# Design review: a minibinder for an archaeal clan AA aspartic protease

The target is a clan AA aspartic protease from Archaea, possibly one domain of it.

Target sequence: MNPYFLDDIPVLEVIIKNPVMNKVFPSEGTVIAILDTGFEGFLLIPEDVFKQLSFDELSLEQRELILANSLSIRSTGTFGEVVIPSLKNRFDGFIETIKGIEEIVVGTELIEKLRLTLDYCTRRIEVKSCKEV

Starting binder sequence: NKEKAYKHARQLYLALREGIDFDVLERYINFFEFSEEEIERIIKDAREYGVSEEDIEKILEILEENYEENQ

The predicted pose of the binder on its target:
């Protein structure tokens, strides 16, 4: 399904995979991820999703994320895969989690691989692979 | 360092035990862009962790191919 606005929030339907452990979330269909150009990462997911995908069994790395209010928080993450069915494409990247996060968030490390148009005036979102000029 | 290499060796062991597709293994290795020194340490630790010599050879083939392409 193409990306859309949900309550004025731009969202993308994705499938998240741990290809190393052969785990998939959700088990059927897709999940909604928030498109957030202010998140300087690839994919941020809740801790329970991170554990369900067995990412916690992989080699984990920590990142320091600096918030706008000068506070820093630590994330934990590892190698993973995001499938975007509307593009018929997949992307490898750093999938991470932070305590207390309840949303799935796509950041600039994934967005920079896309041609993304956010049109709040017409409430339309268009996403394409960078190879499709 | 030693701890980082050991973690990757453990991950390779677990992945091989779960029947990883070698295409996925290659993508994992390419994601981290291991140096030649890191490769040698990871293989040593993988043997110590219990990875079979048959699987070690497959890992080395992937690592050797990536090393040649980076030269």
């Amino acid at each position: 399904m193409n990306p859309y606005f949900l309550d004025d929030i731009p969202v993308l339907e994705v499938i998240i995979k741990n290809p190393v452990m052969n785990k998939v979330f959700p088990s059927e269909g897709t999940v909604i991820a928030i498109l957030d150009t202010g998140f300087e990462g690839f994919l941020l997911i809740p801790e329970d999703v991170f554990k369900q995908l067995s990412f916690d069994e992989l080699s984990l790395e920590q990142r320091e994320l600096i918030l706008a209010n000068s506070l820093s928080i630590r994330s934990t993450g590892t190698f993973g895969e995001v499938v975007i069915p509307s593009l018929k494409n997949r992307f490898d990247g750093f999938i991470e989690t932070i305590k207390g996060i309840e949303e799935i968030v796509v950041g600039t490390e994934l967005i920079e691989k896309l041609r993304l148009t956010l049109d709040y005036c017409t409430r339309r979102i268009e996403v394409k692979s960078c190879k499709e000029v | 360092n030693k701890e980082k290499a050991y973690k990757h060796a453990r991950q390779l062991y677990l992945a091989l035990r779960e029947g990883i597709d070698f295409d996925v293994l290659e993508r994992y290795i390419n994601f981290f862009e291991f140096s030649e020194e890191e490769i040698e340490r990871i293989i040593k630790d993988a043997r110590e962790y219990g990875v079979s010599e048959e699987d070690i050879e497959k890992i080395l083939e992937i690592l050797e191919e990536n090393y040649e392409e980076n030269q």

All structures and outcomes here come from computed predictions, not measurements, and real binding may differ.

## The first two helices and the target's V20 and F79

With K4P, A15Q and R27A together, engagement with the target likely fades, and the model cannot place the binder reliably. Binder R27 had rested against target F79 and R90 and formed salt bridges with E81 and D92, which alanine cannot do. Proline may also disturb the first helix, so the blame cannot be assigned to one replacement.

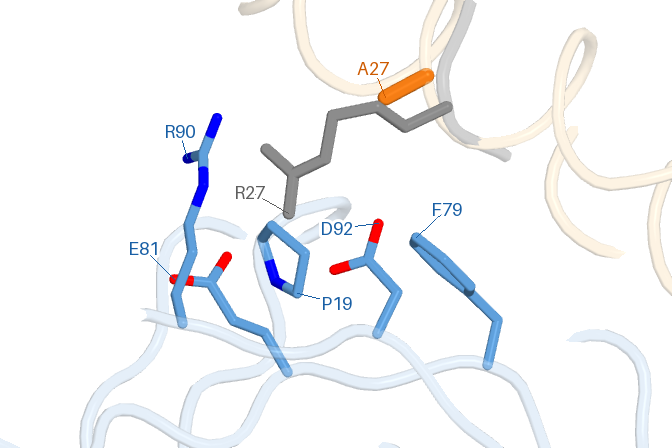
R27A laid onto the earlier pose near target F79, E81, R90 and D92, with the old side chain gray, the new one orange and target residues blue. Throughout, dashed lines are the polar contacts of just the one model drawn; only those that persist from model to model count as bonds in the text.

Following V24E, the binder is predicted to bind more weakly. Its V24 had nestled against target P19 and V20, and the mutant has no dependable placement. Putting a charge against this nonpolar patch is the probable cost.

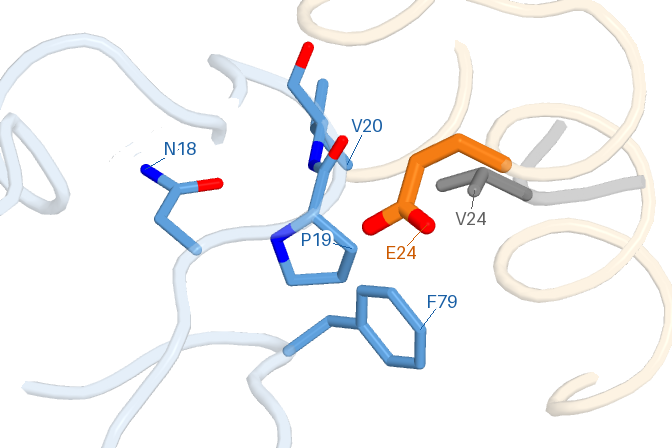
V24E laid onto the earlier pose near target P19, V20 and F79.

Against the running best, A15K computes as flat for binding. Binder A15 only grazes target V20, while the longer lysine lies against both V20 and M21. The extra contact brings no evident benefit, and alanine stays.

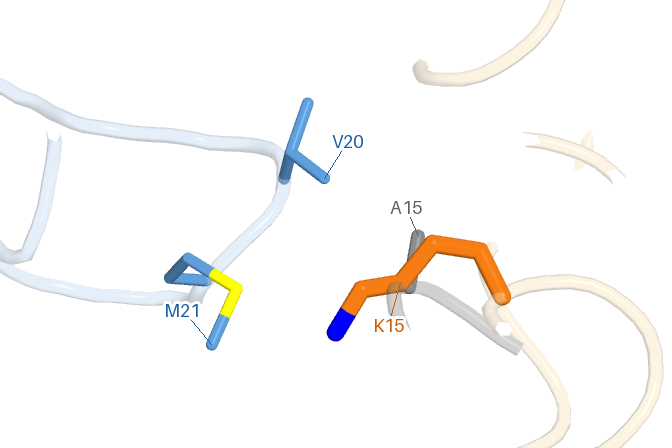
A15K beside target V20 and M21.

A15G likewise leaves the binder likely on par with the running best. Glycine keeps the same faint contact with target V20, suggesting that little depends on the alanine's methyl group. It is not adopted.

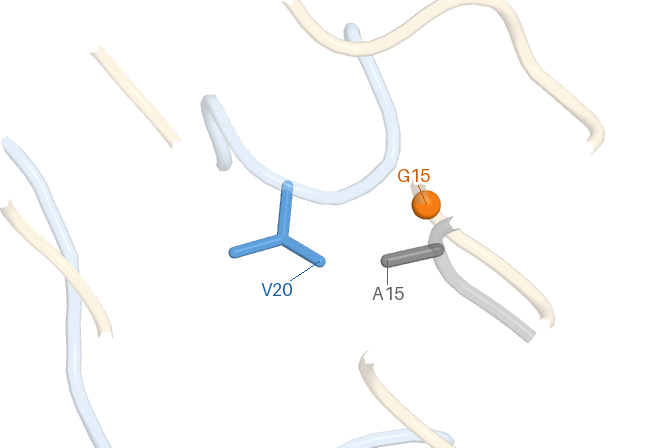
A15G beside target V20.

The mutant combining V24I, F31K and I56A is likely to bind less avidly, and its position on the target is uncertain. Binder F31 had covered target F79, G93 and F94, a surface that should suit a flat ring better than a charged lysine. However, the larger isoleucine at 24 could crowd target P19 and V20, and I56A, away from the interface, could loosen the binder's fold.

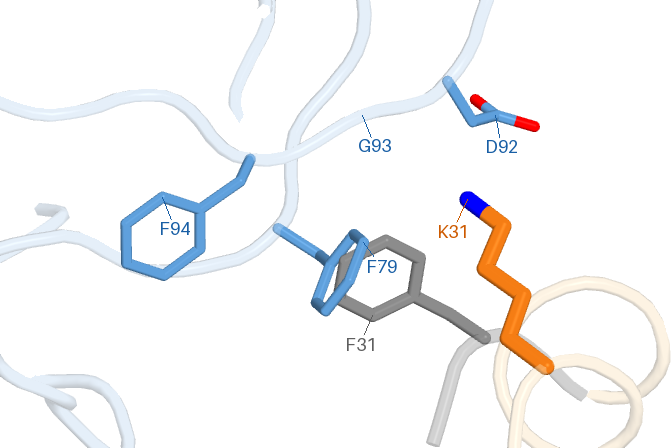
F31K near target F79, D92, G93 and F94.

Per the model, R27K probably impairs recognition of the target, with no reliable complex emerging. The positive charge is retained, so charge alone seems insufficient at binder position 27. Arginine's longer reach and broad guanidinium group may be what let it engage both target E81 and D92 while lying against F79.

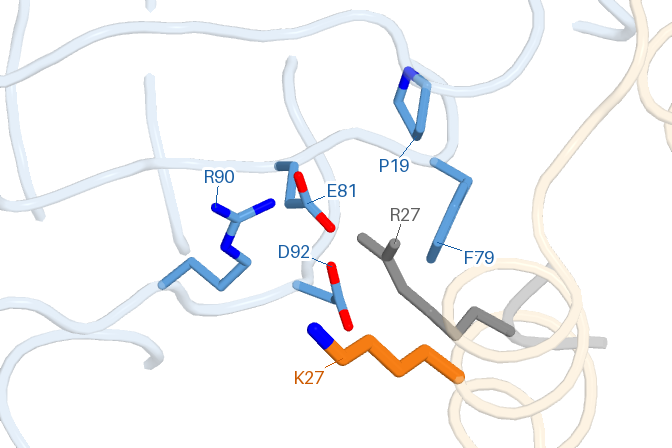
R27K near target F79, E81, R90 and D92.

With R10L, Q11L and R27L, engagement likely weakens, and the binder again lacks a convincing placement. Leucine cannot reproduce binder R27's salt bridges or the hydrogen bond from binder Q11 to the backbone of target S59. Binder R10 had only brushed target E57. The result fits the other replacements at 27 but does not isolate that position.

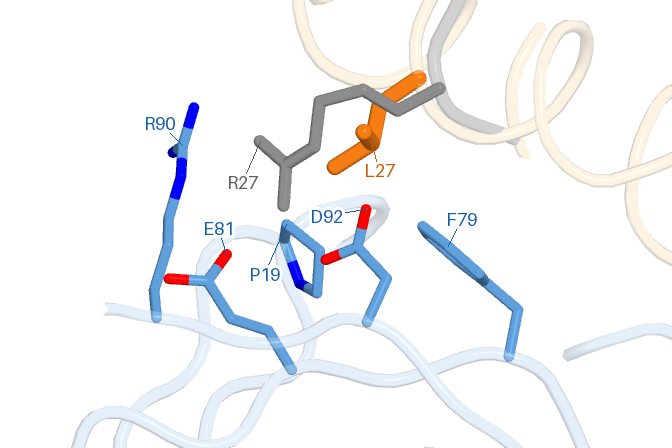
R27L laid onto the earlier pose near target F79, E81, R90 and D92.

## The first helix and the target's D56 to E61

Following L14I, the binder is expected to bind about as strongly as before. Its L14 had skimmed target E57, and isoleucine makes no consistent contact. That touch appears dispensable, and the starting design remains the running best.

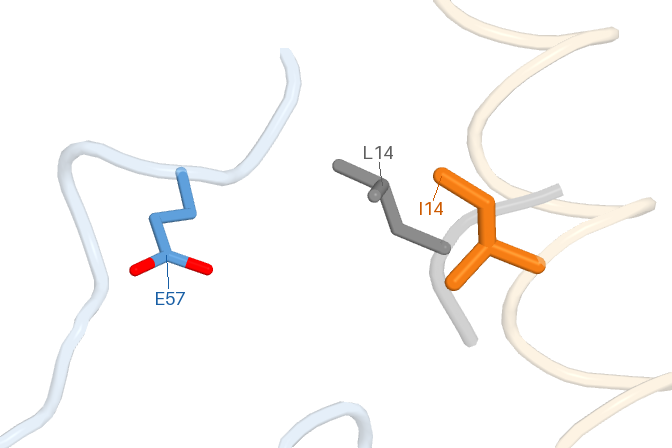
L14I near target E57.

K4R computes as positive for binding. Binder K4 had hardly reached target E61, whereas arginine forms a salt bridge with it, plausibly through its extra length. Two hydrogen bonds also appear, from the backbone of binder K7 to target S59 and from binder H8 to target E61. This mutant becomes the running best.

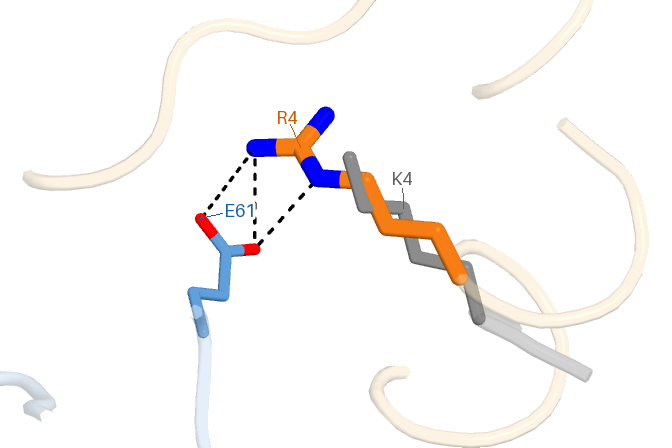
K4R beside target E61.

H8M makes the binder likely much tighter than the running best. Binder H8 had leaned on target S59 and hydrogen-bonded to E61, while M8 bonds to S59 through its backbone. Binder R4 gains a backbone hydrogen bond to the same serine. Binder K7 gives up its own, instead bonding to the backbone of target D56 and settling against L58, and binder F32 leaves target F79.

Since the new bond at position 8 does not use the side chain, the inference is that flexible, unbranched methionine lets the helix sit better along this target loop than the histidine ring does. H8M is carried forward with K4R.

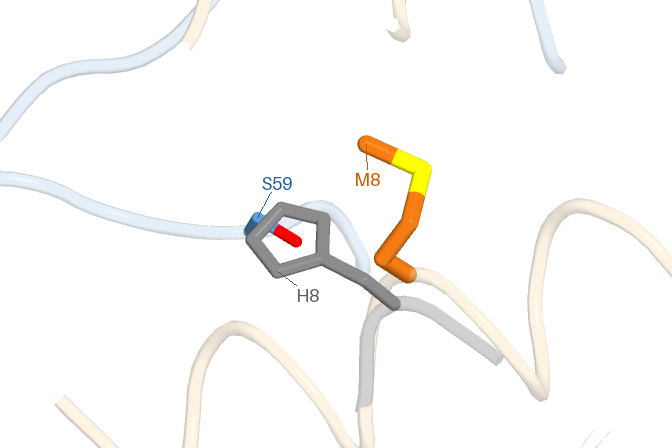
H8M beside target S59, with the old binder laid onto the new pose.

## The rim around the target's S59, E61 and F79

The mutant carrying R4E, A15S and F31D is likely to bind far less avidly, and the model finds no trustworthy arrangement. R4E turns a salt-bridge partner of target E61 into a like charge, while F31D puts a carboxylate where a ring covered target F79, G93 and F94. Either could explain the loss. A15S is a weaker suspect, given the tolerance of lysine and glycine there.

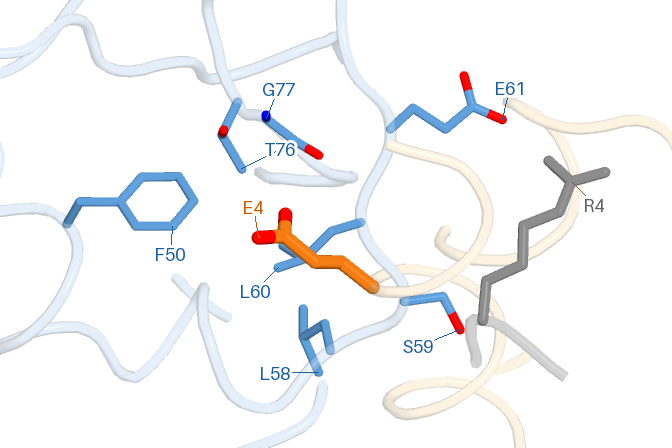
R4E laid onto the earlier pose near target L58, S59, L60 and E61.

Per the model, F32N alone probably impairs recognition severely, leaving the complex unresolved. In the running best, binder F32 lies against target S59 and E61 from the loop after the second helix. Small, polar asparagine presumably cannot supply that broad contact, and it may also support the binder's own loop less well.

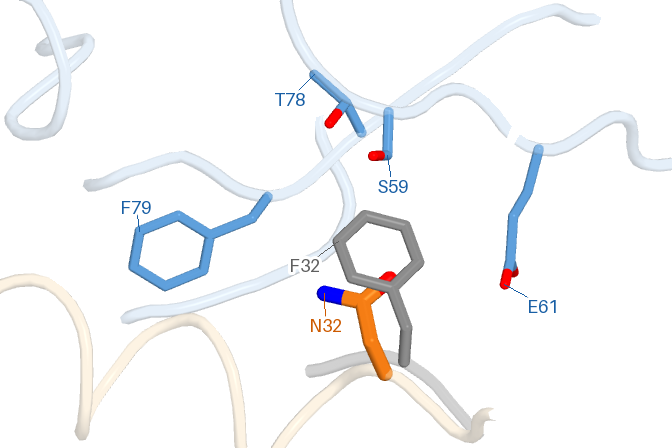
F32N laid onto the earlier pose near target S59, E61 and F79.

With R4I, F31R and F32Y, engagement likely falls sharply, and no placement is dependable. Isoleucine cannot form binder R4's salt bridge to target E61, arginine replaces the ring facing target F79, and tyrosine adds a hydroxyl where F32 met target S59 and E61. Whether tyrosine alone would be tolerated remains open.

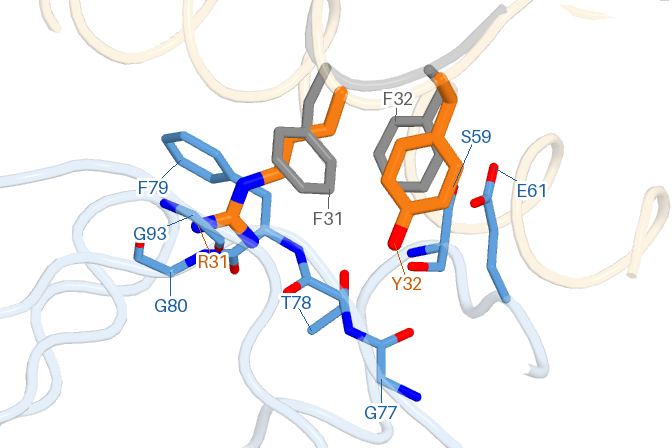
F31R and F32Y laid onto the earlier pose near target S59, E61, F79 and G93.

## The third helix and the edges of the contact surface

Following E36K, predicted binding is about as strong as before. Neither side chain at this position in the binder's third helix holds any lasting contact with the target, which probably explains why reversing the charge matters so little. The replacement is not kept.

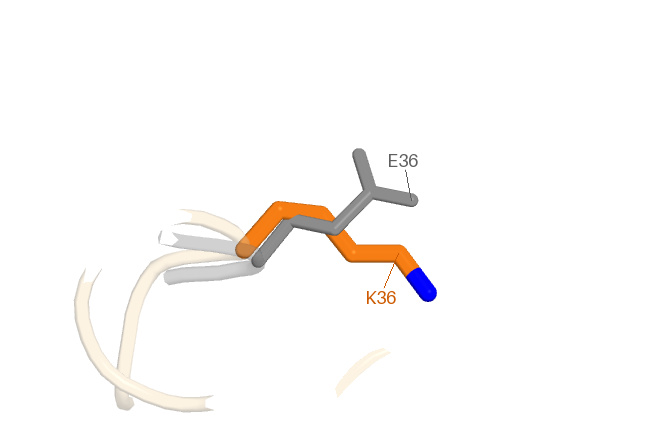
E36K, with no target residue close enough to be drawn.

Computed against the running best, the combination of R4A, A15D and F32R is strongly negative for binding, with no credible pose. It removes the binder's salt bridge to target E61, puts an acid near nonpolar target V20, and replaces the ring beside target S59. The last change echoes F32N, though all three may contribute.

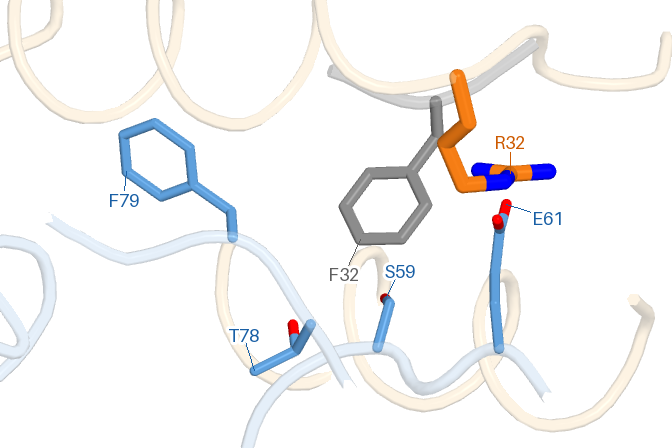
F32R laid onto the earlier pose near target S59, E61 and F79.

## The binder's loops and the seating of its first helix

K7Q, I20R and F31W together make the binder likely much looser. Binder R20 still meets target V20 and N22, and W31 still covers target F79, G93 and F94. Binder Q7, however, loses lysine's hold on target D56 and L58 and merely brushes S59.

The backbone bonds from binder R4 and M8 to target S59 disappear, as does R4's salt bridge to target E61. New hydrogen bonds from binder Q11 to target E57 and S59 evidently do not compensate. The first helix appears to be displaced, whether by K7Q locally or by a bulkier replacement elsewhere.

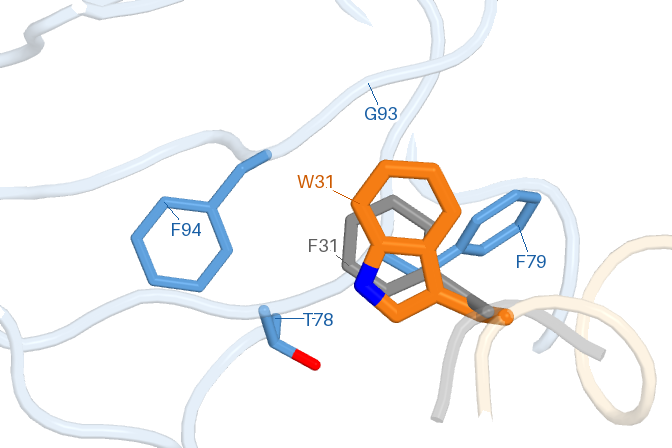
F31W beside target T78, F79, G93 and F94.

The mutant with M8I, I20F and L25I is likely to bind far less avidly. Binder I8 only grazes target S59, F20 keeps target N22 but loses V20, and I25 loses leucine's faint contact with V20. Binder R4 and K7 also lose their hydrogen bonds to target S59 and D56. Binder Q11 trades contact with target M21 for a bond to E57's backbone, and binder F31 reaches target T78. Branched isoleucine may spoil the seating that methionine allows, although this mutant cannot establish that.

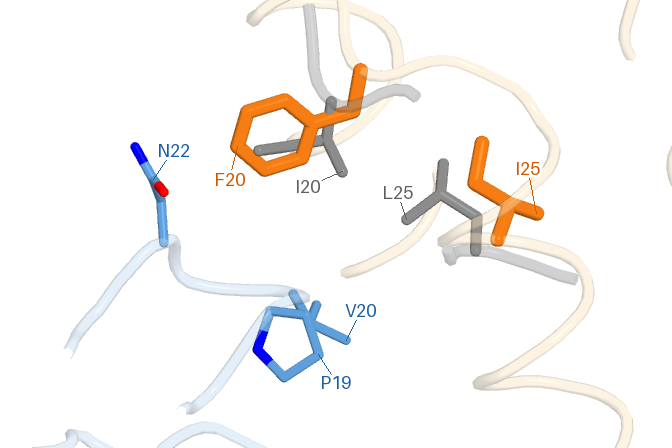
I20F and L25I near target P19, V20 and N22.

Per the model, Q11S, N30R and E61K together probably enhance recognition. Binder Q11 had touched target M21, E57 and L58, while serine keeps only L58. Binder A15 now sits against target V20, but binder I20 leaves V20, and binder K7 and Y28 lose a contact and a hydrogen bond, respectively, with target S59.

Binder positions 30 and 61 have no persistent target contact before or after. A smaller residue at 11 may ease the fit, or added positive charge may suit the acidic site, but the contacts do not settle the cause. All three replacements enter the running best.

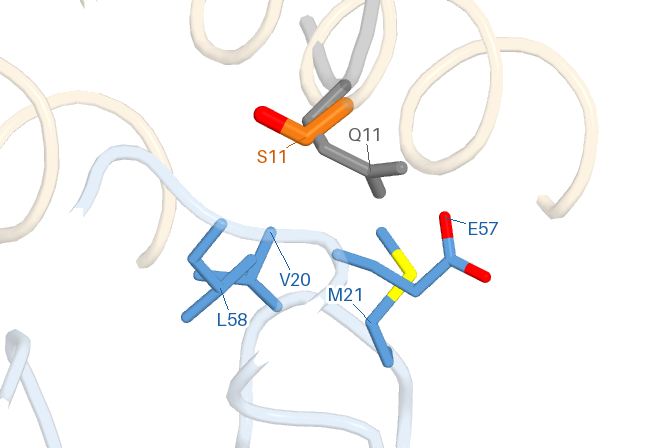
Q11S near target V20, M21, E57 and L58.

With R27K, F32L and F34G, engagement likely fades markedly. Binder K27 retains target F79 and the salt bridge to D92 but loses the bridge to E81, consistent with the reading of R27K alone. Binder L32 only skims target S59, and G34 loses phenylalanine's slight contact there. Binder F31 gains target T78, but binder I20 leaves target N22, and both backbone bonds from binder R4 and M8 to target S59 vanish. The damage is probably shared among the replacements.

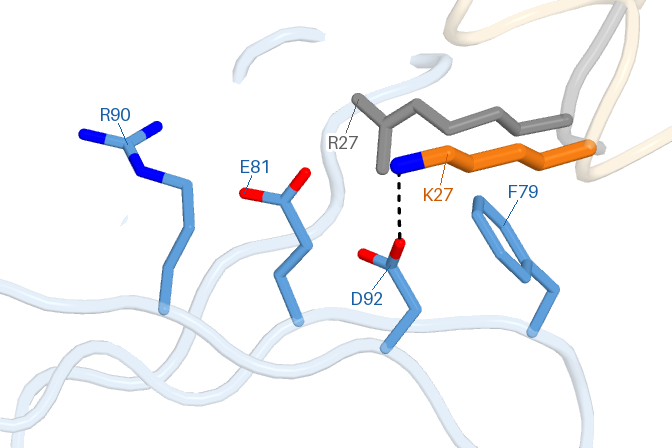
R27K beside target F79, E81, R90 and D92.

## The interface as a whole

The best design carries K4R, H8M, Q11S, N30R and E61K. It is predicted to bind far better than the starting design, and its interface is modelled with confidence.

Final binder sequence: NKERAYKMARSLYLALREGIDFDVLERYIRFFEFSEEEIERIIKDAREYGVSEEDIEKILKILEENYEENQ

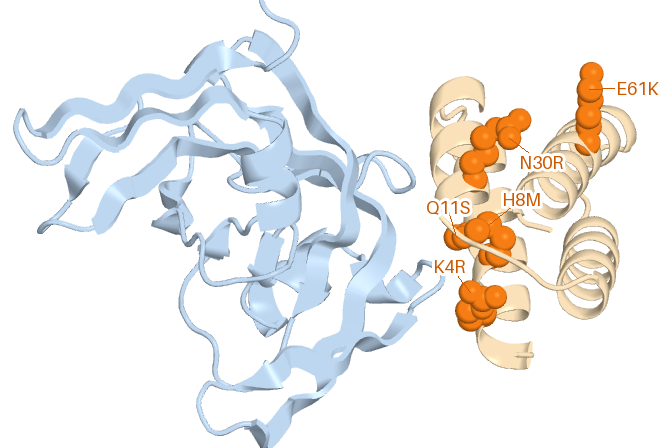
The final complex, with the target pale blue, the binder pale orange and side chains that differ from the start as orange spheres.

The predictions favor a first helix seated closely along target D56 to E61, with the backbone at binder positions 4 and 8 hydrogen-bonded to target S59. Arginine at 4 reaches target E61, and methionine at 8 gives the largest predicted gain. Binder K7 holds target D56 and L58, and binder R10 pairs with target E57. Serine suits position 11, at least alongside R30 and K61.

On the second helix, they favor nonpolar valine at 24 against target P19 and V20, and arginine at 27 to bridge target E81 and D92 despite the nearby positive R90. Aromatic side chains complete the surface: binder Y28 against target V20, L58 and F79, binder F31 over target F79, G93 and F94, and binder F32 beside target S59 and E61.

The clearest replacements to avoid are an acid at binder position 24, lysine at 27 and a small polar residue at 32. Removing R4 or putting a charge at 31 also looks unfavorable, though only from combined mutants. Positions 14, 15 and 36 tolerate the single replacements tried, with no predicted gain.